A nanobody against an Rrf2-family regulator: what each change did at the interface

The target is an Rrf2 family transcriptional regulator from Planctomycetota, possibly a single domain of the full protein. Rrf2 proteins are bacterial regulators that bind DNA.

Target sequence: MGAVRLSRTIAYAVHATLQLGRAEPRIPIPCSQLARDGQMPERFLLQILRSLVTHGVLESTRGVEGGYCLSRSPEGITLRDIVEAFENPLDPTLPELAGLSPSARERILLTLRCVSSAARRELEKLTLADLLRIELECDGNGALGSASNGAPNVGRPPVRGASDADSAR

The binder is a nanobody of 117 residues, numbered here sequentially along the chain rather than by an antibody scheme.

Starting binder sequence: EVQLVESGGGLVQTGGSLRLSCTASGSISSFAMMGWYRQVPGTQYELVAGITNYGRTYYEDSVKGRFTISRDNAKNTLYLQMNSLKPEDTGMYYCAGIYAGTGRRSWGQGTQVTVSS

Here is the predicted structure of the unmutated complex.
């Protein structure tokens, strides 16, 4: 039962940042357009975008032609940068518990810190530029979804029976 | 949705050259990224070359130095210049574009390239 899932907040943050990474640099896109194109609730997305600005992933521009854009090139934005805007603690804490010895508490915290360090290392490996390149290379929904692949519907080349191949001969 | 039509494929001898064209029914500036893809029958598609609307290009290792992707927004056309062609370059070539907002991909119908020994 149940699959491991990214939080909805992080999923929308990655989605919106990817939308901005596809766009022409330095041209702001309003939250309403990002929400509409990405099928995300606008109210919730606005809070996400503001946090990304606060943490230096995005920049905002005020005014009629205002909106959001990346703060730097896609090569300089990692999945860690996006995740850390939403305060998954990278330094674990453990509440003080009367029945937990100081030695047991210390050992638990050491283990949690090792997990956090490993997570940070993995999150740093993936950049927004990597995601854009993967989209070009056709993820599981795209060109790799020919007749022998799994992703059936979206982003596939047209399934042209023998006629297209025959016509080209 | 913007429609894409490839042309310029054909039969060519090893060492020869072809230029593929992909013409859009609307403005190709609607696409944030565009690419050329190829498929040998019975195999999976592979990205051959890609280009962003701000000029960044990507090439598959086996075509680097031989193929050049470019776009001409005034002519609404994406190009693939293919030089020093090899038999393993034989396949159906497709162009595709990716929209900035939605990330949806729009595909052309394909053009055959055949490189004879």
């Amino acid at each position: 039962m149940g699959a491991v899932r990214l939080s909805r907040t992080i999923a929308y943050a990655v989605h919106a940042t990817l939308q901005l990474g596809r766009a022409e640099p330095r041209i702001p896109i309003p939250c309403s357009q990002l929400a509409r194109d990405g099928q995300m609730p606008e109210r919730f997305l606005l809070q996400i975008l503001r946090s990304l600005v606060t943490h230096g992933v995005l920049e905002s521009t005020r005014g009629v032609e205002g909106g959001y854009c990346l703060s730097r090139s896609p090569e300089g934005i990692t999945l860690r940068d996006i995740v850390e805007a939403f305060e998954n603690p990278l330094d674990p804490t453990l509440p003080e518990l009367a029945g937990l010895s100081p030695s047991a508490r210390e050992r638990i915290l050491l283990t949690l810190r090792c997990v956090s360090s490993a997570a940070r290392r993995e999150l740093e490996k993936l950049t927004l530029a990597d995601l854009l390149r993967i989209e070009l290379e056709c993820d599981g929904n795209g060109a790799l979804g020919s007749a022998s692949n799994g992703a059936p519907n979206v982003g596939r080349p047209p399934v042209r029976g023998a006629s297209d191949a025959d016509s080209a001969r | 949705e913007v429609q894409l039509v490839e042309s310029g494929g054909g039969l060519v001898q090893t060492g020869g050259s072809l230029r593929l064209s992909c013409t859009a029914s609307g403005s190709i500036s609607s696409f944030a990224m565009m690419g050329w893809y190829r498929q040998v029958p019975g195999t999976q598609y592979e990205l051959v070359a890609g280009i962003t609307n701000y000029g960044r290009t990507y090439y598959e290792d086996s075509v680097k130095g031989r193929f050049t992707i470019s776009r001409d927004n005034a002519k609404n056309t994406l190009y693939l210049q293919m030089n020093s062609l090899k038999p393993e370059d034989t396949g159906m070539y497709y162009c595709a574009g990716i929209y900035a907002g939605t990330g949806r991909r729009s595909w052309g119908q394909g053009t055959q390239v055949t490189v004879s020994s």

Structures and outcomes alike were computed with a prediction model; nothing here was measured.

The site on the target combines helical residues, among them Q19, R22, D37, E75, L132, R133, E135 and L136, with loop residues such as A23, E24, P25, C138, D139 and the stretch V154 to P158. It is a mixed surface: L132 and L136 offer nonpolar contact, R22 and R133 carry positive charge, and D37, E75, E135, E137 and D139 carry negative charge.

In the starting model, the binder's M33 (CDR1) and I98 (CDR3) lay against the target's L136 and E135, and M33 also touched L132. Y58 (CDR2) covered R133 and L136, while R56 (CDR2) formed a salt bridge with E75. In CDR3, the backbones of A100 and G101 hydrogen-bonded to R22 and Q19, T102 rested on D37, and the R105 side chain hydrogen-bonded to the backbone of E135. Framework residues Y37, L47 and W107 added contacts around the edge.

Trial 1. Relative to the parent, Y58L made the predicted interaction with the target weaker. In the parent, binder Y58 lay across the target's R133 and L136. L58 kept the contact with L136 but lost the one with R133, and as the pose shifted, T102 came away from D37. The missing R133 contact may be part of the reason, since leucine lacks the tyrosine's ring and hydroxyl. Y58 was retained.

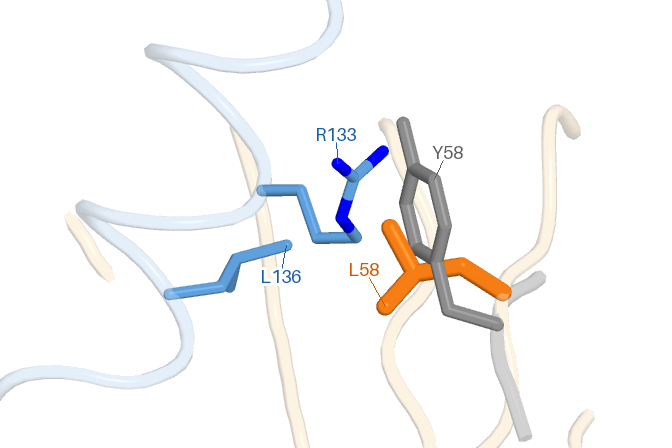
Y58L in close-up, with the old side chain in gray, the new one in orange and the target's R133 and L136 in blue. Throughout, dashed lines are the polar contacts of just the one model drawn; the description keeps to bonds found in a majority of the models.

Trial 2. The R56K variant should bind the target more tightly than the parent, by a plain margin in the prediction. R56 sat in CDR2 and formed a salt bridge with the target's E75; K56 formed the same one, as expected when one positive side chain replaces another. The only other recorded difference was that Y94, a framework residue, now touched P158. These contacts do not really explain the gain. K56 was carried forward into the new parent.

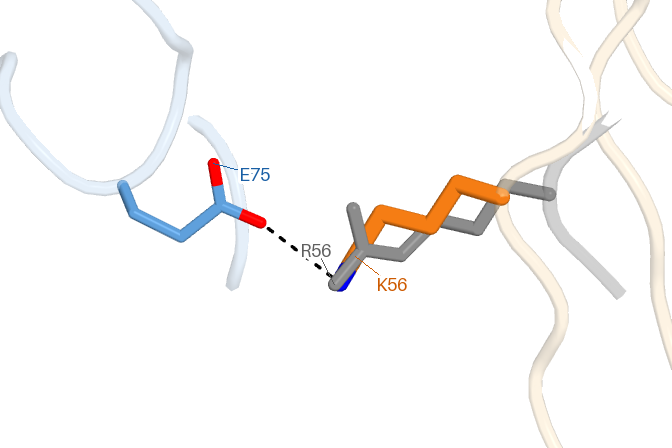
R56K in close-up, with the target's E75.

Trial 3. The Y58D variant of the binder was predicted to lose affinity. D58 exchanged the tyrosine's contacts with R133 and L136 for a salt bridge with R133. Nearby, M33 lost its contacts with L132 and E135, and I98 lost its contact with E135. The new ion pair evidently did not compensate in the model, perhaps because a small charged side chain is a poor match for the nonpolar L136. Y58 stayed.

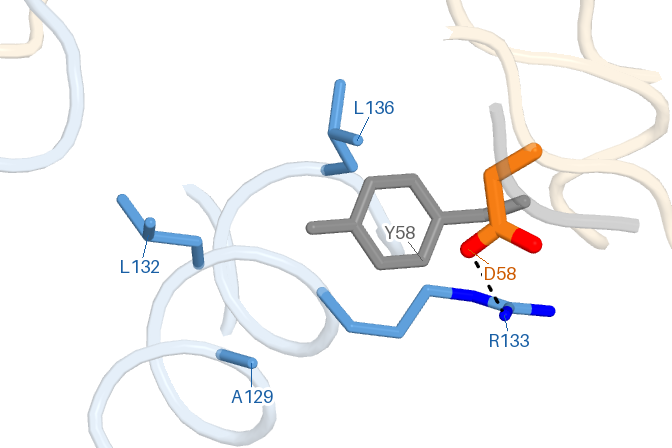
Y58D in close-up, with the target's A129, L132, R133 and L136.

Trial 4. G103D was scored next, and the computed verdict was heavily detrimental. G103, in CDR3, had made only slight contact with the target's R22 and E135, and D103 made no lasting contact at all. The pose shifted: T52 gained a side-chain hydrogen bond to the backbone of R22, but Y54 moved from P25 to Q19, K56 lost its salt bridge with E75, and Y58 lost R133. One plausible reason is that aspartate brought bulk and negative charge to a spot close to E135. The parent kept G103.

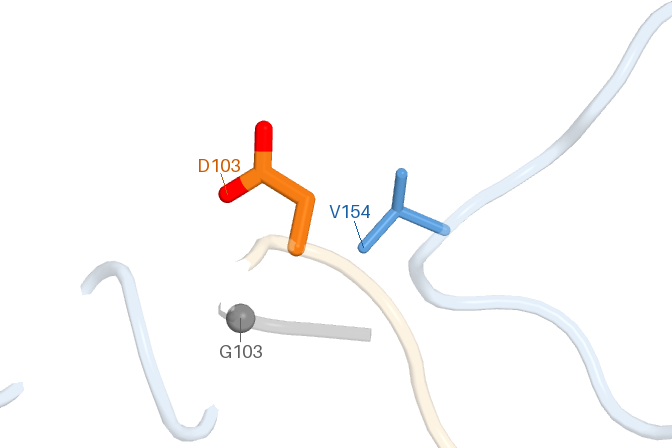
G103D in close-up, with the old binder laid onto the new pose and the target's V154 drawn.

Trial 5. Binding-wise, the T102S variant was predicted to be impaired. In the parent, T102 of CDR3 rested against the target's D37; S102 only grazed D37 and R22. The pose shifted, giving G101 a backbone hydrogen bond to R22 and Y45 a contact with V154, while Y94 lost P158 and I98 lost E135. Serine lacks threonine's methyl group, so it probably filled the space beside D37 less well. T102 was kept.

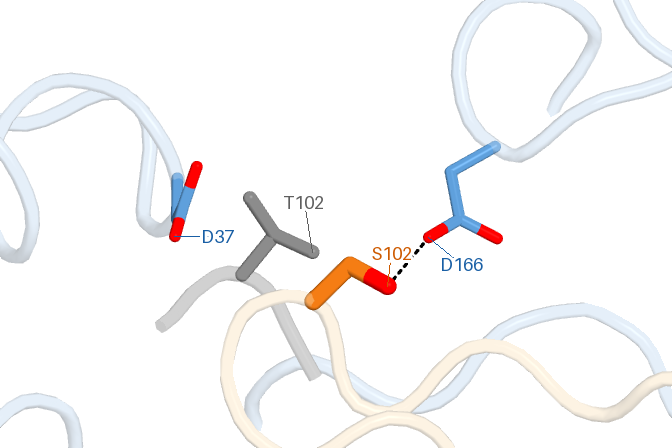
T102S in close-up, with the target's D37 and D166.

Trial 6. The effect of R105Y on binding was predicted to be strongly detrimental. The R105 side chain, in CDR3, had hydrogen-bonded to the backbone of E135 and L136 and lain against C138. Y105 kept a hydrogen bond to the backbone of E135 but otherwise moved to G140 and N141. Y94 lost P158 and W107 lost C138 as the pose shifted. Tyrosine has no positive charge, which may matter beside a stretch of the target that includes E135, E137 and D139. R105 remained.

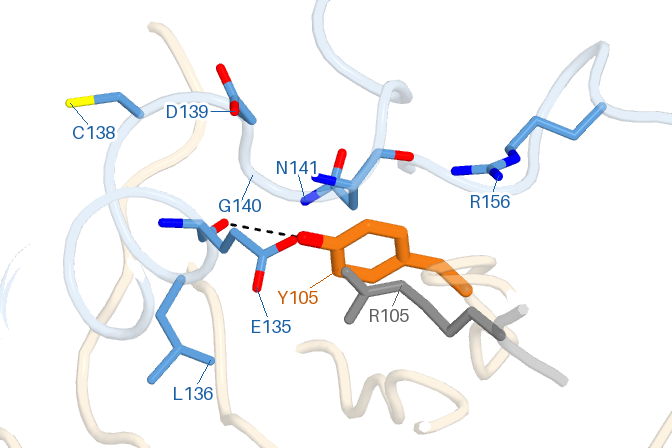
R105Y in close-up, with the target's E135, L136, C138, D139, G140, N141 and R156.

Trial 7. Relative to the parent, T102H made the predicted interaction with the target weaker. The firm contact between T102 and D37 gave way to a slight one between H102 and both D37 and R22. G101 gained a backbone hydrogen bond to R22, but M33 lost its contact with that same residue. Histidine's larger ring may simply have fitted this small contact poorly. T102 stayed in place.

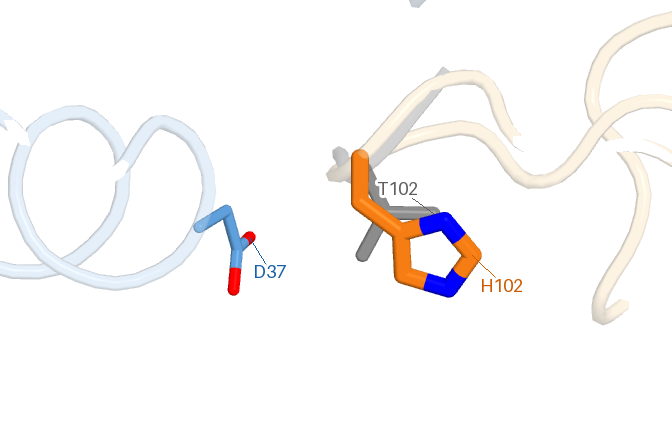
T102H in close-up, with the target's D37.

Trial 8. The T102V variant should bind the target less tightly than the parent, according to the model. Valine is close to threonine in size but has a methyl group where threonine has its hydroxyl. V102 made only light contact with H15, R22 and D37. The pose shifted, G101's backbone hydrogen bond moved from Q19 to R22, and W107 lost C138. A purely nonpolar side chain is probably less at ease beside the charged D37. T102 was again retained.

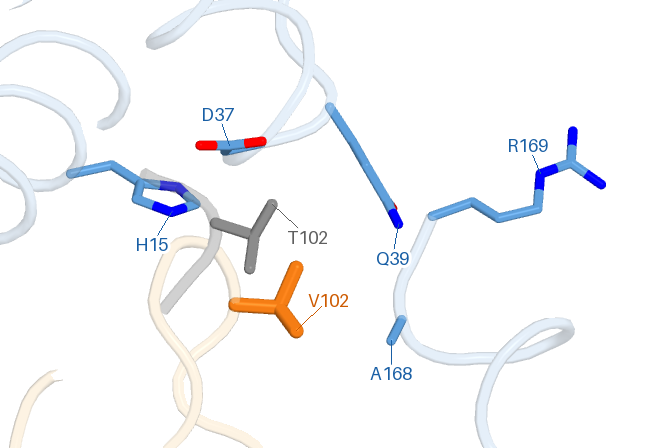
T102V in close-up, with the target's H15, D37, Q39, A168 and R169.

Trial 9. The Y58I variant of the binder was predicted to keep its affinity, roughly matching the parent. I58 held on to R133 but gave up L136, the reverse of what L58 had done. With the shifted pose, N53 reached A23 and Y54 reached P74, while Y94 lost P158 and W107 lost C138. The new CDR2 contacts may have offset the losses. With no clear gain, Y58 was kept.

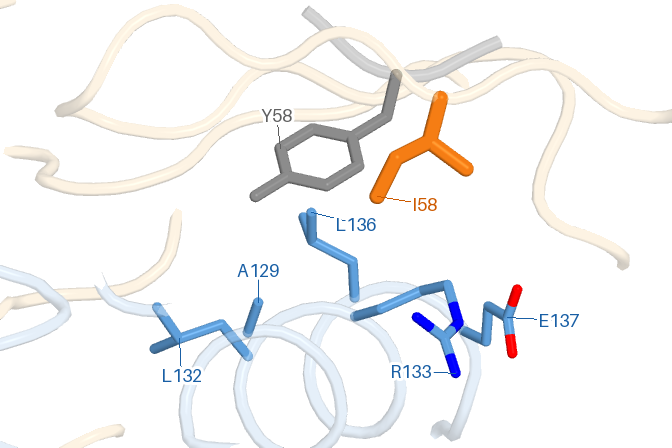
Y58I in close-up, with the target's A129, L132, R133, L136 and E137.

Trial 10. N53Y was scored next, and the computed verdict was inconsequential. N53, in CDR2, lay against the target's E24, and Y53 did the same despite being much larger. The pose shifted, but no other contact was recorded as gained or lost. The preserved E24 contact is consistent with the even result. The parent kept N53.

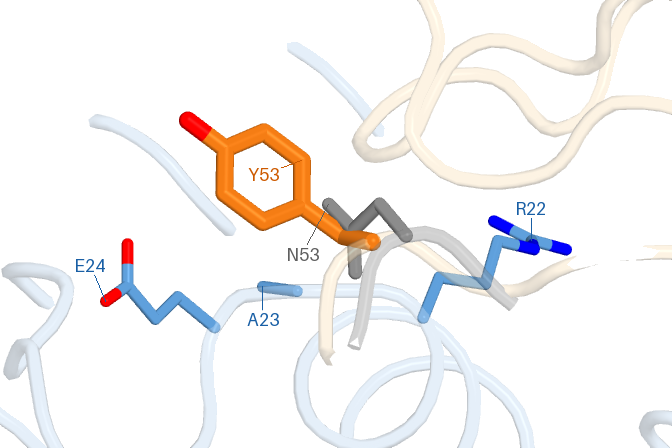
N53Y in close-up, with the target's R22, A23 and E24.

Trial 11. Binding-wise, the M33W variant was predicted to be severely impaired. M33, in CDR1, touched R22, L132, E135 and L136, making it one of the binder's most connected residues. With W33 the model could not settle on a reliable placement, so no replacement contacts can be described. Tryptophan is bulkier and more rigid than methionine, and may not have fitted among those four residues. M33 was retained.

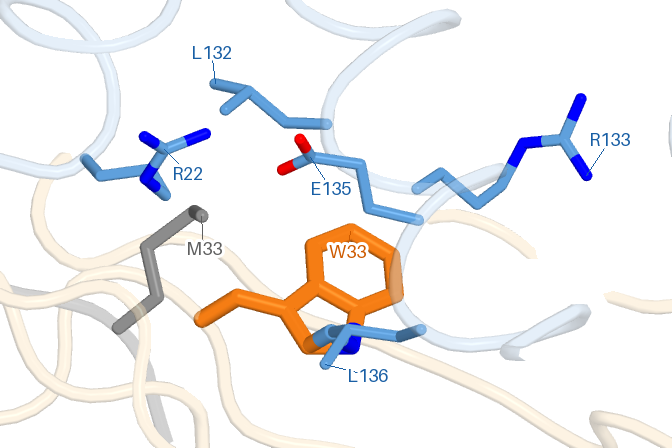
M33W in close-up, with the target's R22, L132, R133, E135 and L136.

Trial 12. The effect of T102E on binding was predicted to be detrimental. E102 traded the contact with D37 for faint ones with R22, D37 and Q39. G101's backbone hydrogen bond again moved from Q19 to R22 as the pose shifted. Glutamate's negative charge would be expected to repel D37, which is a likely reason for the decline. T102 was kept.

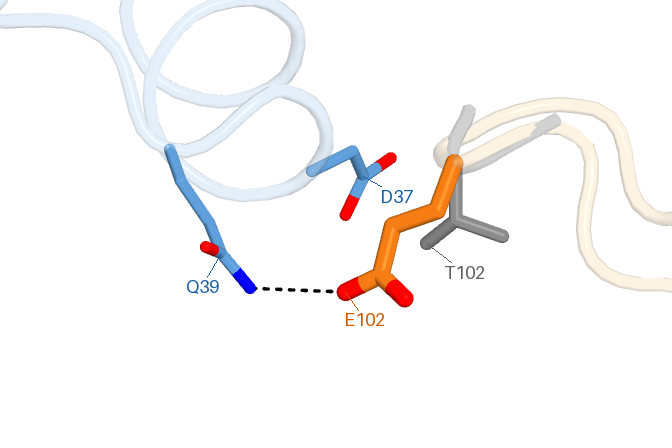
T102E in close-up, with the target's D37 and Q39.

Trial 13. Relative to the parent, I98V made the predicted interaction with the target weaker. I98, in CDR3, lay against E135 and L136; V98 kept E135 and lost L136. M33 also lost R22, and Y37 lost its packing against L136. Valine is one carbon shorter than isoleucine, which may be enough to open a gap beside L136. I98 stayed.

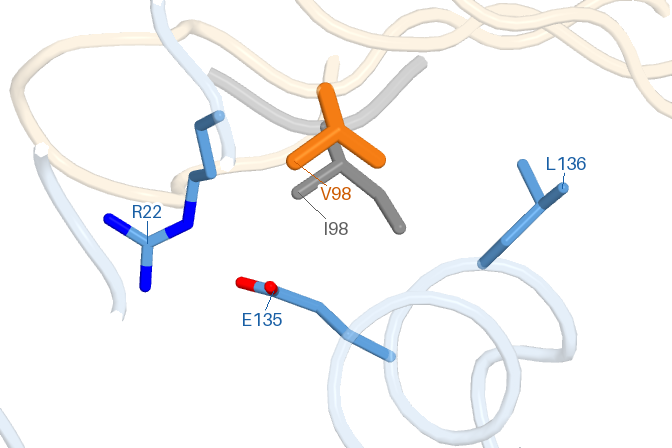
I98V in close-up, with the target's R22, E135 and L136.

Trial 14. The Y59W variant should bind the target about as well as the parent, the model suggested. The backbone of Y59, in CDR2, had hydrogen-bonded to R133, and W59 made no lasting contact. Elsewhere, the shifted pose brought R104 into a salt bridge with D166. That new ion pair may have made up for the lost hydrogen bond. Y59 remained in the parent.

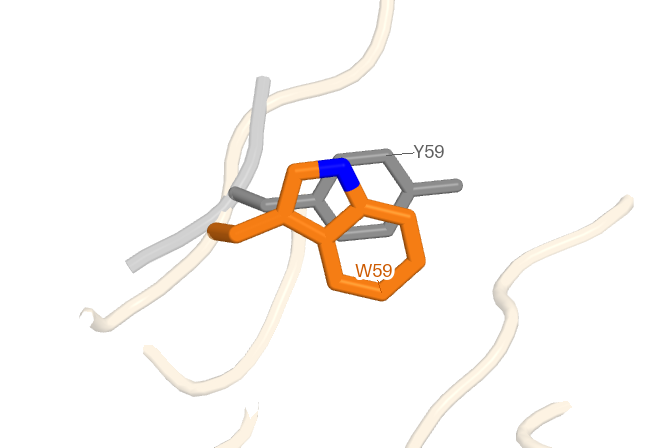
Y59W in close-up, with no target residue close enough to be drawn.

Trial 15. The G101D variant of the binder was predicted to lose a great deal of affinity. G101, in CDR3, gave a backbone hydrogen bond to the target's Q19. With D101 the model found no dependable placement, so the new contacts cannot be read. Glycine has no side chain, and adding a charged one here, with D37 nearby, probably disturbed the close approach of the loop. G101 was kept.

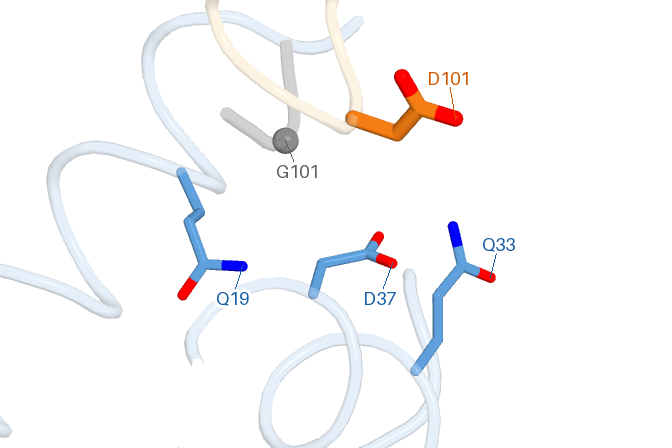
G101D in close-up, with the target's Q19, Q33 and D37.

Trial 16. A32G was scored next, and the computed verdict was strongly beneficial. A32, in CDR1, had lain against the target's R22, which G32 only brushed. The pose shifted: the N53 side chain gained a hydrogen bond to the backbone of R22 and a contact with A23, and Y54 gained P74. In exchange, Y37 lost its packing on L136, K56 lost its salt bridge with E75, and Y94 lost P158. Removing a methyl group may have let CDR2 settle better around R22 and A23. G32 joined K56 in the new parent.

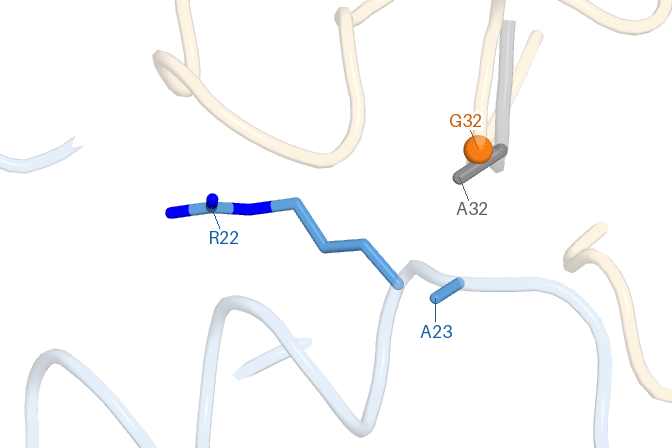
A32G in close-up, with the target's R22 and A23.

Trial 17. Binding-wise, the A100L variant was predicted to be impaired. L100, in CDR3, kept everything A100 had: the backbone hydrogen bond to R22 and the contacts with R22 and A23. The losses were elsewhere. N53 gave up its hydrogen bond to the backbone of R22 and its contact with A23, and M33 lost E135, although K56 regained its salt bridge with E75 and Y54 gained E24. The larger leucine may have crowded N53 away from this shared patch. A100 was retained.

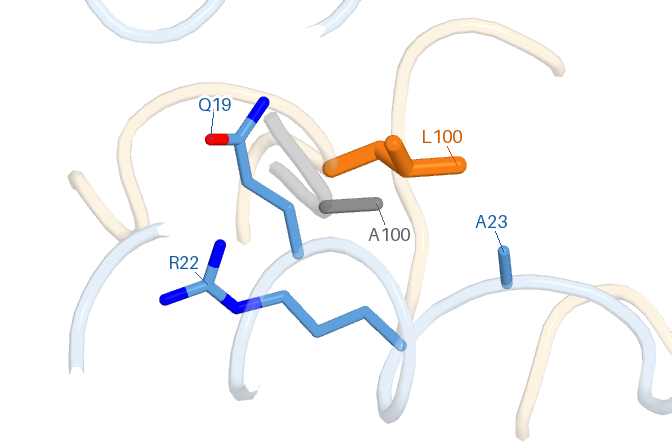
A100L in close-up, with the target's Q19, R22 and A23.

The overall best was therefore the parent from trial 16, the starting binder with R56K and A32G, predicted to bind far better than the start.

Final binder sequence: EVQLVESGGGLVQTGGSLRLSCTASGSISSFGMMGWYRQVPGTQYELVAGITNYGKTYYEDSVKGRFTISRDNAKNTLYLQMNSLKPEDTGMYYCAGIYAGTGRRSWGQGTQVTVSS

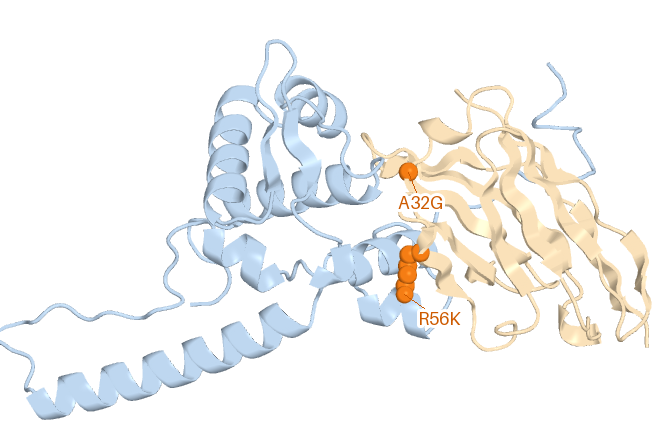
The whole final complex, with the target in pale blue, the binder in pale orange and the side chains that differ from the start as orange spheres.

What this target wants from a binder, as far as the predictions go, is a nonpolar center with small, closely fitted loops around it. M33 and I98 supply the center, against L132, E135 and L136. The model favored a flexible, medium-sized side chain at 33 over tryptophan, and isoleucine at 98 over the shorter valine. At 58, tyrosine covers both R133 and L136; isoleucine was about as good, but leucine and aspartate were not, so a nonpolar side chain alone is no guarantee.

Around R22 and A23, small residues were favored. Glycine at 32 gave the largest predicted gain, alanine at 100 did better than leucine, and N53 made useful contacts once G32 was in place, although tyrosine at 53 had been neutral before that. The glycines at 101 and 103 should be left alone, at least where aspartate is the alternative. At 102, threonine did better than serine, histidine, valine or glutamate, all of which weakened its contact with D37.

Charge needs matching to place. Arginine at 105 suits the acidic stretch around E135 and D139, and tyrosine was a poor substitute. Lysine at 56 was favored over arginine, but its salt bridge with E75 is absent from the final model, so that ion pair should not be treated as essential. The things to avoid are extra bulk at 32, 33 and 100, and added negative charge at 58 or along the CDR3 tip from 101 to 103.